The target was a carbohydrate-binding domain-containing protein from Oscillospiraceae.

Target sequence: MSMLVSYSETPLVLDAVSALKVTHYCGHSALDDVYAYFRAFVCGAGLTFSLTSFERRPPRESRVGAALCLDPQAEEYLFFSTNGAMESECALYREQGGGPDLQVRPLALPQQPARFGGSDEQGFYWGCEVLLDEAFLRETFGVRLRPGSVFTGNVYKYAAGEAAFGAAFPSPPGAGLPCRAGFGEFVVVPY

Starting minibinder sequence: RPPFGIWLENPRYRRGETLASLVREARNIIRKGRAYPRLLPDYDEEYIEEVKRFFREHLGVEL

The two are predicted to dock like this:
Amino acid sequence: MSMLVSYSETPLVLDAVSALKVTHYCGHSALDDVYAYFRAFVCGAGLTFSLTSFERRPPRESRVGAALCLDPQAEEYLFFSTNGAMESECALYREQGGGPDLQVRPLALPQQPARFGGSDEQGFYWGCEVLLDEAFLRETFGVRLRPGSVFTGNVYKYAAGEAAFGAAFPSPPGAGLPCRAGFGEFVVVPY
Amino acid sequence: RPPFGIWLENPRYRRGETLASLVREARNIIRKGRAYPRLLPDYDEEYIEEVKRFFREHLGVEL
């Protein structure tokens, strides 16, 4: 299944676009009760995405992350992760034999991730919004995302130091995270 | 296959969703699948009919 990523010449509102939900859990943990999802859109500024987690008081170990292989032909892909305290990490990763993929080097994001949070009838939530601007996409990955662009990735909900996690696309058993073999497809289409 | 019945299988997927938002998402999927068949080959007419049938039978909505 492909995640639809809307393109518009003007910025969209993240609440107006489709959510990719964390639906595939491997192992058993306290995370089984956590609802988490990813939203994204593309405009002239670049790729904007958000990660949302429904947790009232997330411990520091509780993290969300997005792995994005923005050029499907490249060996390296971006992995961004954060917790409720905005202890964010962003790095390039690549496949290795067995286990989770290898961190190659840290990346500096073009903009600081923006924290959000609130509550509704379903509970308290927190999240993070990230902009990968056009210059960053071009200079780091050699890509320009437009209608017809395809990339791959996954979205994770996990606790640092635990083997159990949730993913939006099913991962191979025992592979850990991030794992490119479990990546699904994202397709940019007009809004 | 794209998950169209996911909220029926897991109550956690229903957080923050309404029938109106599900209908809007399904109509967007149908529109995009018909407009961009080369970009979205999995969203073909067979799949669109499955989505419509699901909404009719389980949600009482005609897409």

All structures and binding effects described here were predicted by computation, and none was measured in a laboratory.

The first candidate changed the binder from P to S at position 3, in helix 1, and from L to Q at position 39, in a loop. Neither original residue had assignable contacts, because the starting design could not be placed reliably on the target. The pair was predicted to weaken binding, and the starting design remained the baseline. The candidate's placement was also uncertain, leaving no structural explanation.

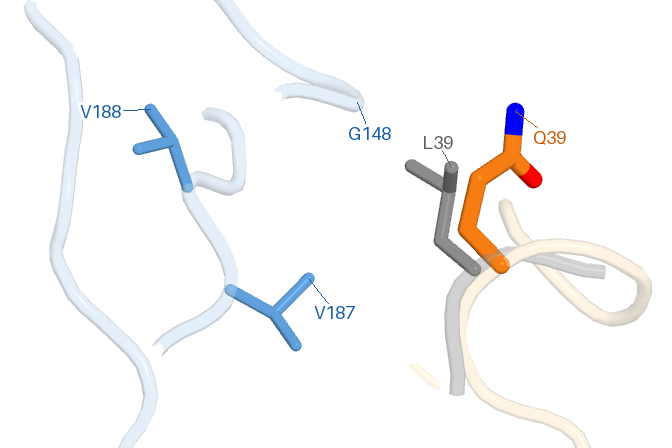
L to Q at binder position 39, with the old side chain gray, the new one orange and target G148, V187 and V188 blue. The close-ups each come from a single predicted structure, whose polar contacts are dashed; the text counts only contacts that most of the models share.

The second candidate combined R to K at position 31, in helix 2, with L to F at position 59, in helix 3, again with no known prior contacts. It was predicted to bind more tightly and became the baseline. The binder now had a defined placement, yet neither new residue touched the target consistently. The benefit may have been indirect and could not be assigned to either mutation.

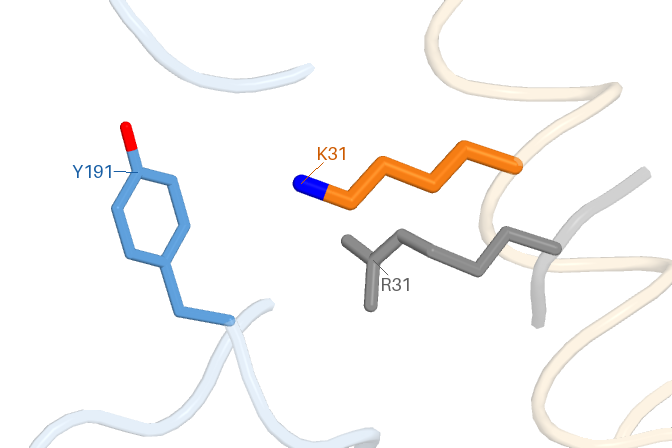
R to K at position 31, shown with target Y191.

Next, Y to F at loop position 13 was paired with E to Y at position 25, in helix 2. Y13 had rested against target K21 and T23 and hydrogen-bonded to K21, while E25 had formed a salt bridge with target K21 and a hydrogen bond to the A19 backbone. The combination was predicted to diminish binding and was dropped. No reliable placement remained, plausibly because polar contacts had been removed, though either mutation could have been responsible.

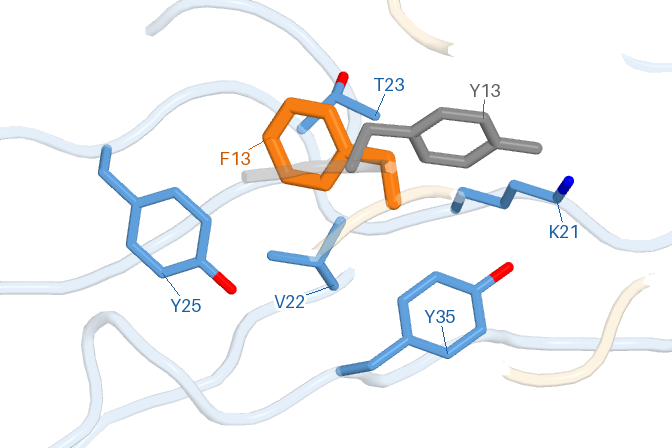
Y to F at position 13, with target K21, T23 and Y25.

Two helix 2 mutations followed, S to M at position 21 and K to R at position 31, neither replacing a residue in persistent contact with the target. Together they were predicted to destabilize the complex severely and were discarded. The binder lost its defined placement, which the earlier contacts did not explain.

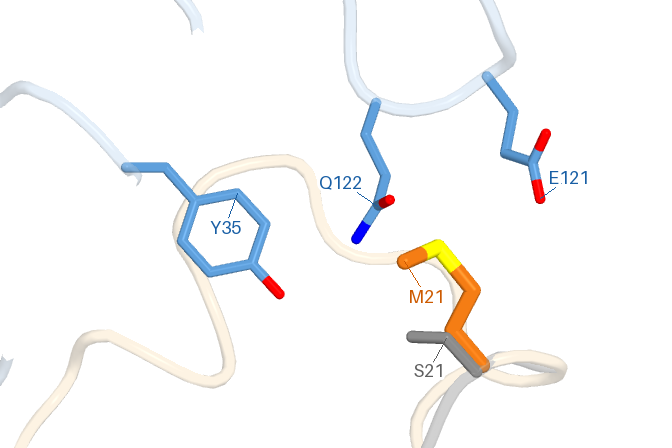
S to M at position 21, overlaid on the baseline pose with target Y35, E121 and Q122.

E to Y at position 25 was then tested alone, replacing the carboxylate that had engaged target K21 and the A19 backbone. This candidate was predicted to bind more weakly, so E25 stayed. Its placement was unresolved, probably because a bulky, neutral ring could not substitute for the charge pair. This mutation might therefore have sufficed to explain the third candidate's setback.

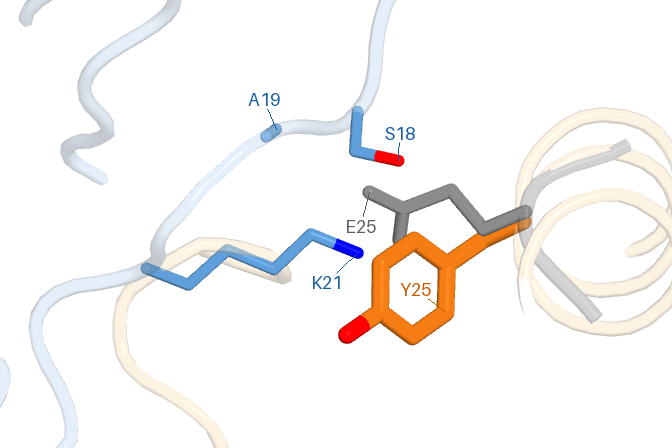
E to Y at position 25, overlaid on the baseline pose with target S18, A19 and K21.

Another candidate joined G to L at position 5, in helix 1, with Y to F at position 13. G5 had no regular partner, whereas Y13 had touched target K21 and T23. The modelled interface improved greatly, and both mutations entered the baseline. F13 lay against target T23 and Y25 and hydrogen-bonded to K21 through its own backbone. Binder I6, E25 and Y36 gained contacts with target M1, S18 and V189, respectively, although some contacts of binder P2, I6 and N10 disappeared. L5 had no lasting target contact, but leucine favors helices more than glycine does and may have steadied helix 1. The two contributions were not separated.

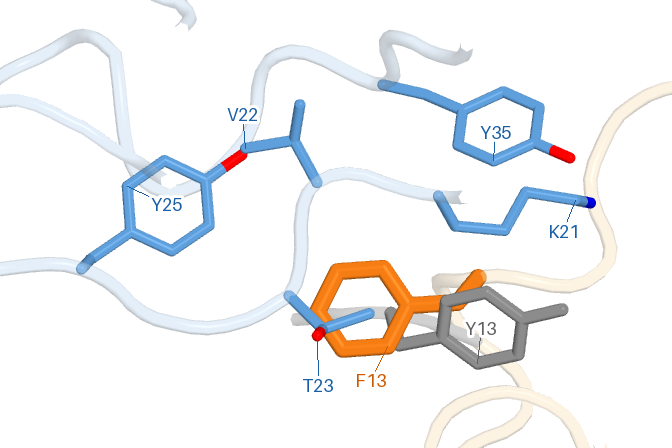
Y to F at position 13, with target K21, T23, Y25 and Y35.

I to M at position 29 altered a helix 2 residue that had only grazed target L4. It was predicted to weaken binding substantially and was rejected. M29 likewise just reached L4. Binder W7 gained contacts with target M3, A19 and L20, but binder I6 lost target M1 and binder F13 lost target Y25. Isoleucine may have supported the binder's shape more than it engaged the target.

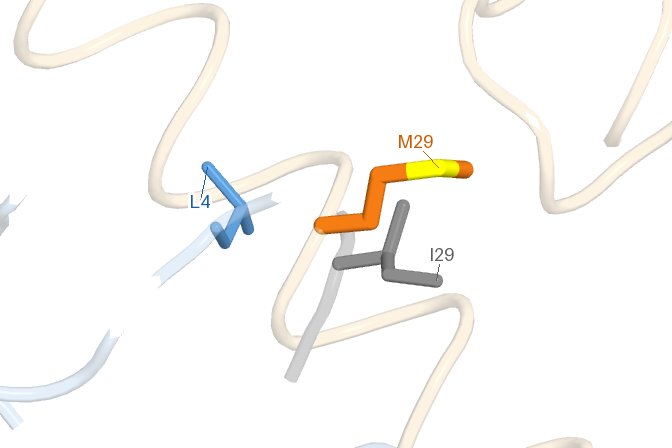
I to M at position 29, beside target L4.

P to F at position 3 was combined with K to M at position 32, in helix 2. P3 had leaned on target L20, and K32 on target L4. The modelled interface deteriorated sharply, and neither mutation was kept. F3 instead met target M1, H24 and F169, while M32 touched target L4 and V189. Binder I6, F13 and Y36 all lost contacts, suggesting that the new hydrophobic packing had disturbed a more favorable arrangement.

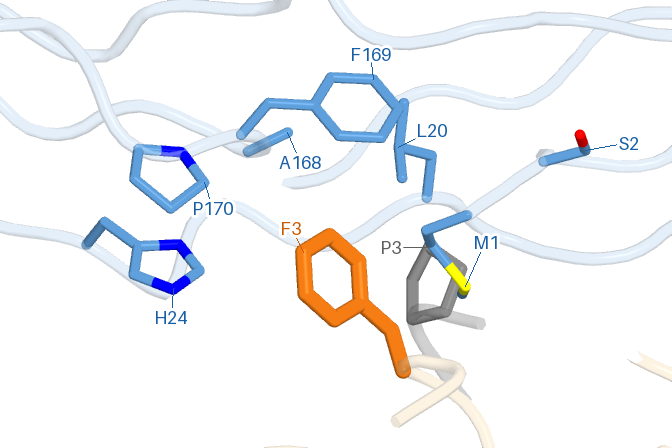
P to F at position 3, among target M1, L20, H24 and F169.

G to L at position 16 added a side chain where the loop had lightly brushed target Q122. The mutation was predicted to diminish binding and was set aside. L16 contacted target Y35 and Q122, with a backbone hydrogen bond to the latter, and binder E17 gained a hydrogen bond to Y35. However, binder F13 lost its links to target K21 and Y25, and binder I6 left target M1. The local gains apparently came at the expense of the wider fit.

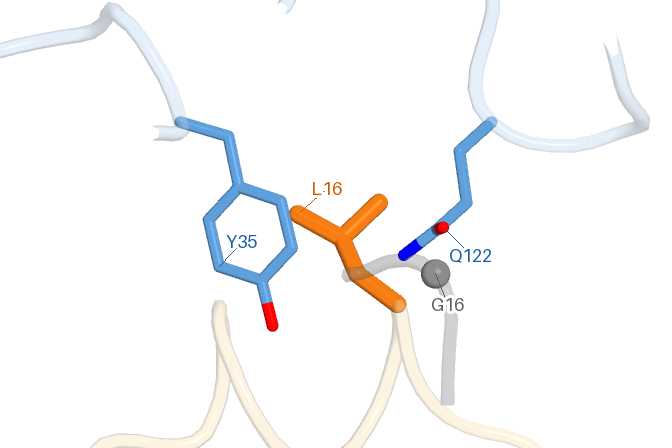
G to L at position 16, with the earlier binder overlaid on the new pose beside target Y35 and Q122.

The next candidate carried W to Y at position 7, in helix 1, and Y to D at loop position 36. W7 had lain against target K21, and Y36 against target V189 and P190. It was predicted to bind far more weakly, leaving the baseline unchanged. No dependable placement emerged. A smaller ring beside the lysine or a charge beside the nonpolar patch could each have contributed.

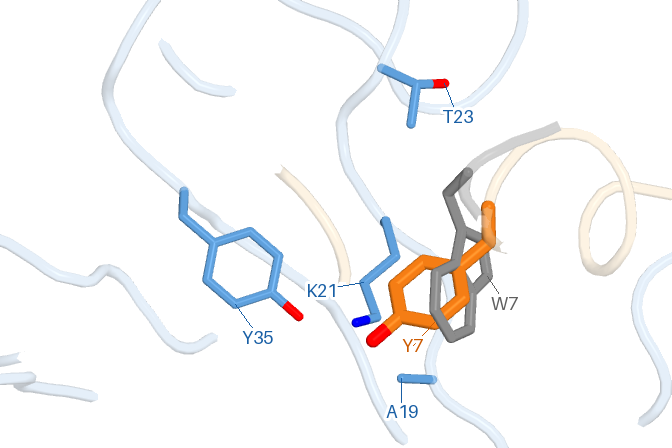
W to Y at position 7, overlaid on the baseline pose with target A19, K21, T23 and Y35.

F to M at position 13 was tried with L to Q at position 39. F13 had engaged target K21, T23 and Y25, and L39 had covered target G148. The pair was predicted to destabilize the complex markedly and was not retained. The binder could no longer be positioned with confidence, perhaps through loss of the aromatic ring, the added polarity at position 39, or both.

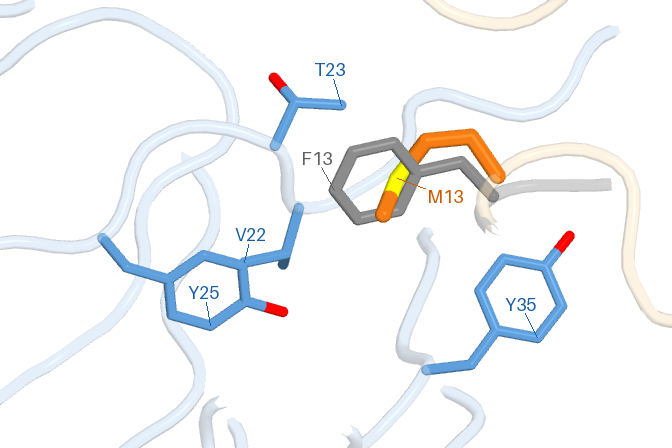
F to M at position 13, with target V22, T23, Y25 and Y35.

K to R at position 31 was then made alone, replacing a lysine with no consistent target partner. This return to the starting residue was predicted to boost binding greatly and set a new baseline. R31 only skimmed target Y191, too little to explain the effect. In hindsight, the result pointed to F59 for the second candidate's gain and M21 for the fourth's loss, although the differing sequence backgrounds made both inferences tentative.

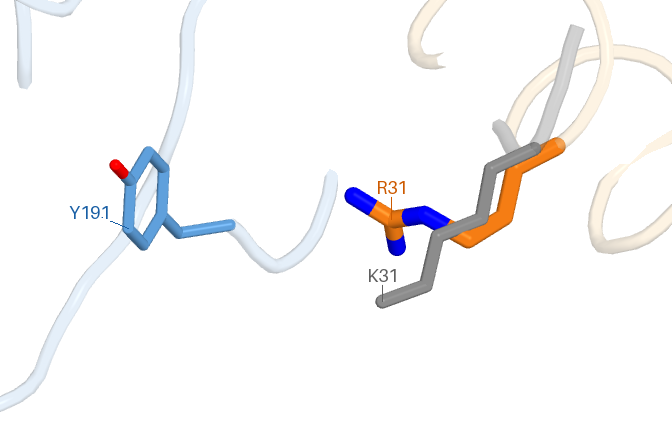
K to R at position 31, beside target Y191.

L to M at position 39 exchanged the leucine resting on target G148 for a longer, more flexible residue. The modelled interface deteriorated considerably, so leucine remained. M39 spread across target P147, G148 and V189, and binder D42 gained a hydrogen bond to target S2. However, binder R15, K32 and Y36 lost interactions with target F54, P190 and V189, respectively. The longer reach may have displaced useful neighbors.

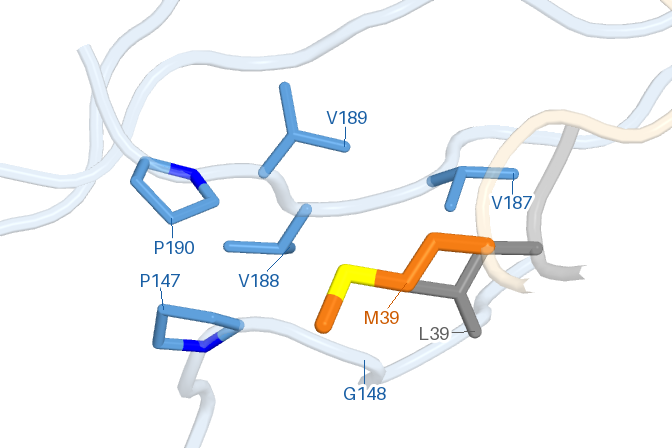
L to M at position 39, with target P147, G148, V189 and P190.

Y to V at position 36 removed the ring that had covered target V189 and P190. It was predicted to diminish binding steeply and was not adopted. V36 touched the same residues. Elsewhere, binder R12 and L39 gained contacts, while binder R15 lost target F54. A small side chain probably buried this patch less fully than tyrosine had.

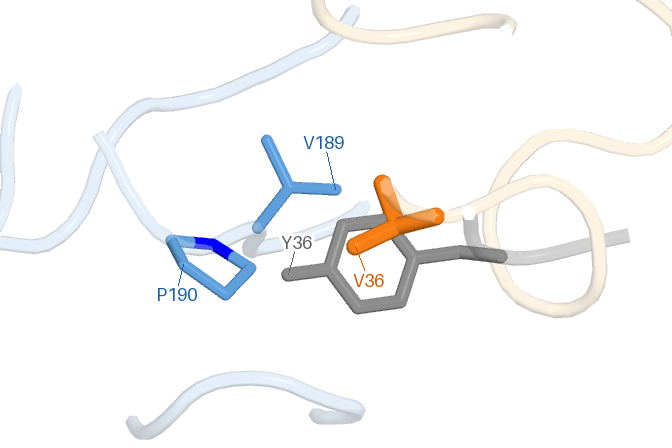
Y to V at position 36, beside target V189 and P190.

I to F at position 29 put a ring where isoleucine had made marginal contact with target L4. The candidate was predicted to bind much more weakly and was discarded. It had no trustworthy placement. Together with the methionine result, this suggested that the site depended on isoleucine's compact, branched shape and that hydrophobicity alone was insufficient.

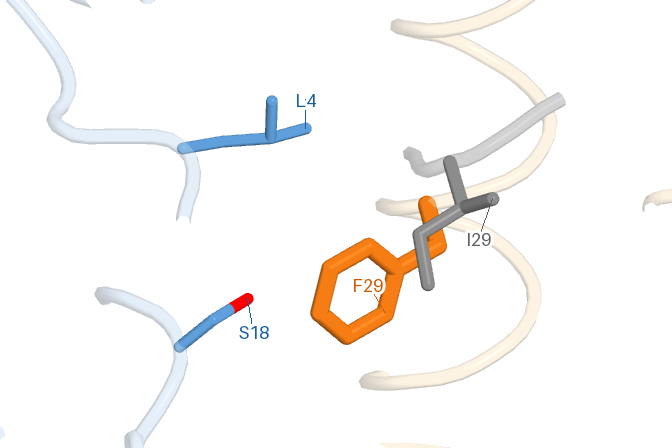
I to F at position 29, with target L4 and S18.

K to F at position 32 replaced a lysine that, in this baseline, lay along target L4, V189 and Y191 and hydrogen-bonded to the P190 backbone. The mutation was predicted to destabilize the complex strongly, and K32 was retained. F32 touched only target V189 and P190, without the hydrogen bond, and binder P3, I6 and E25 also lost interactions. Lysine seemed to suit the site by combining a nonpolar stem with a hydrogen-bonding tip, which neither phenylalanine nor methionine offered.

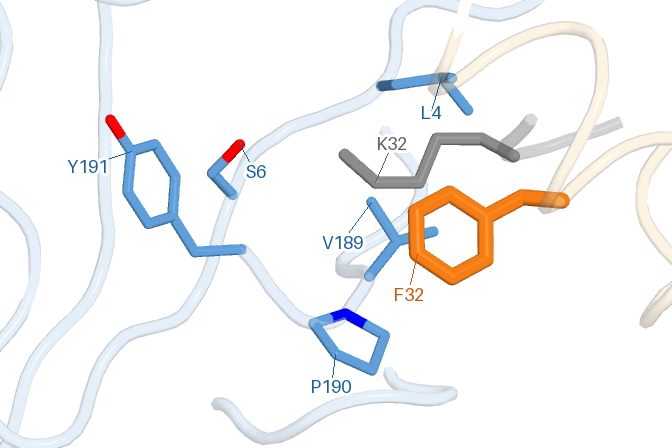
K to F at position 32, with target L4, V189, P190 and Y191.

F to I at position 13 was combined with Y to L at loop position 43. F13 had contacted target T23 and made a backbone hydrogen bond to K21, while Y43 had rested on target S2 and L4 and hydrogen-bonded to the S2 backbone. The pair was predicted to weaken binding greatly and was rejected. The binder's placement became uncertain, possibly because aliphatic side chains could not replace the flat rings or the tyrosine hydroxyl, although neither mutation was isolated.

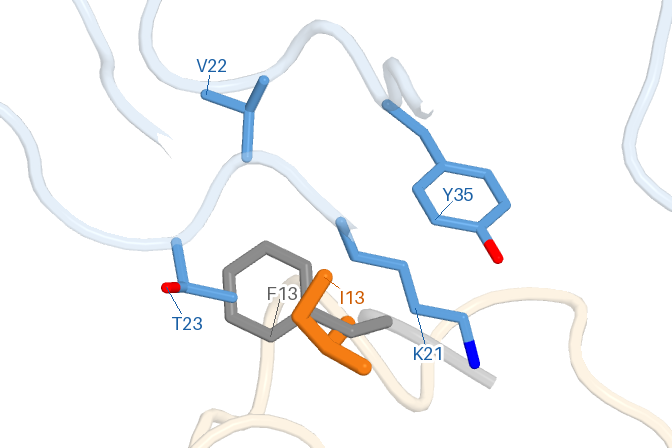
F to I at position 13, with target K21, V22, T23 and Y35.

The best design overall was the baseline established by restoring R31. It differed from the start by G to L at position 5, Y to F at position 13 and L to F at position 59. It had a confidently modelled interface and was predicted to bind far more tightly than the starting design.

Final sequence: RPPFLIWLENPRFRRGETLASLVREARNIIRKGRAYPRLLPDYDEEYIEEVKRFFREHFGVEL

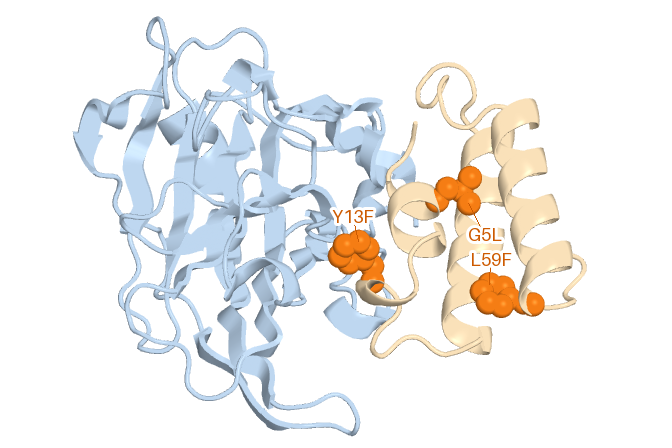
The whole final complex, with the target pale blue, the binder pale orange and side chains that differ from the start as orange spheres.

The predictions favored a binder that engaged two regions of this target. Around target S2, L4, G148 and V187 to Y191, they favored close nonpolar packing from binder Y36, L39, L40 and Y43, with K32 adding its stem and both K32 and Y43 hydrogen-bonding to the target backbone. Around target K21 and T23, they favored aromatic residues at binder positions 7 and 13 and acidic ones at 17 and 25; in the final model, E17 paired with target K21 and E25 bonded to target S18. Binder P3 and I6 covered target L20 and M1, while binder R12 reached target D32 and binder R15 engaged target Y35, F54 and Q122. Several of these positions were never varied, or were varied only in pairs.

Among binder residues with little direct contact, the predictions supported I29 and R31 individually, and L5 and F59 only within combinations. They disfavored longer or bulkier residues at positions 16, 29 and 39, aromatic replacements for E25 or K32, and removal of the interface's aromatic rings. New contacts were generally not predicted to help when they cost established ones at the core of the interface.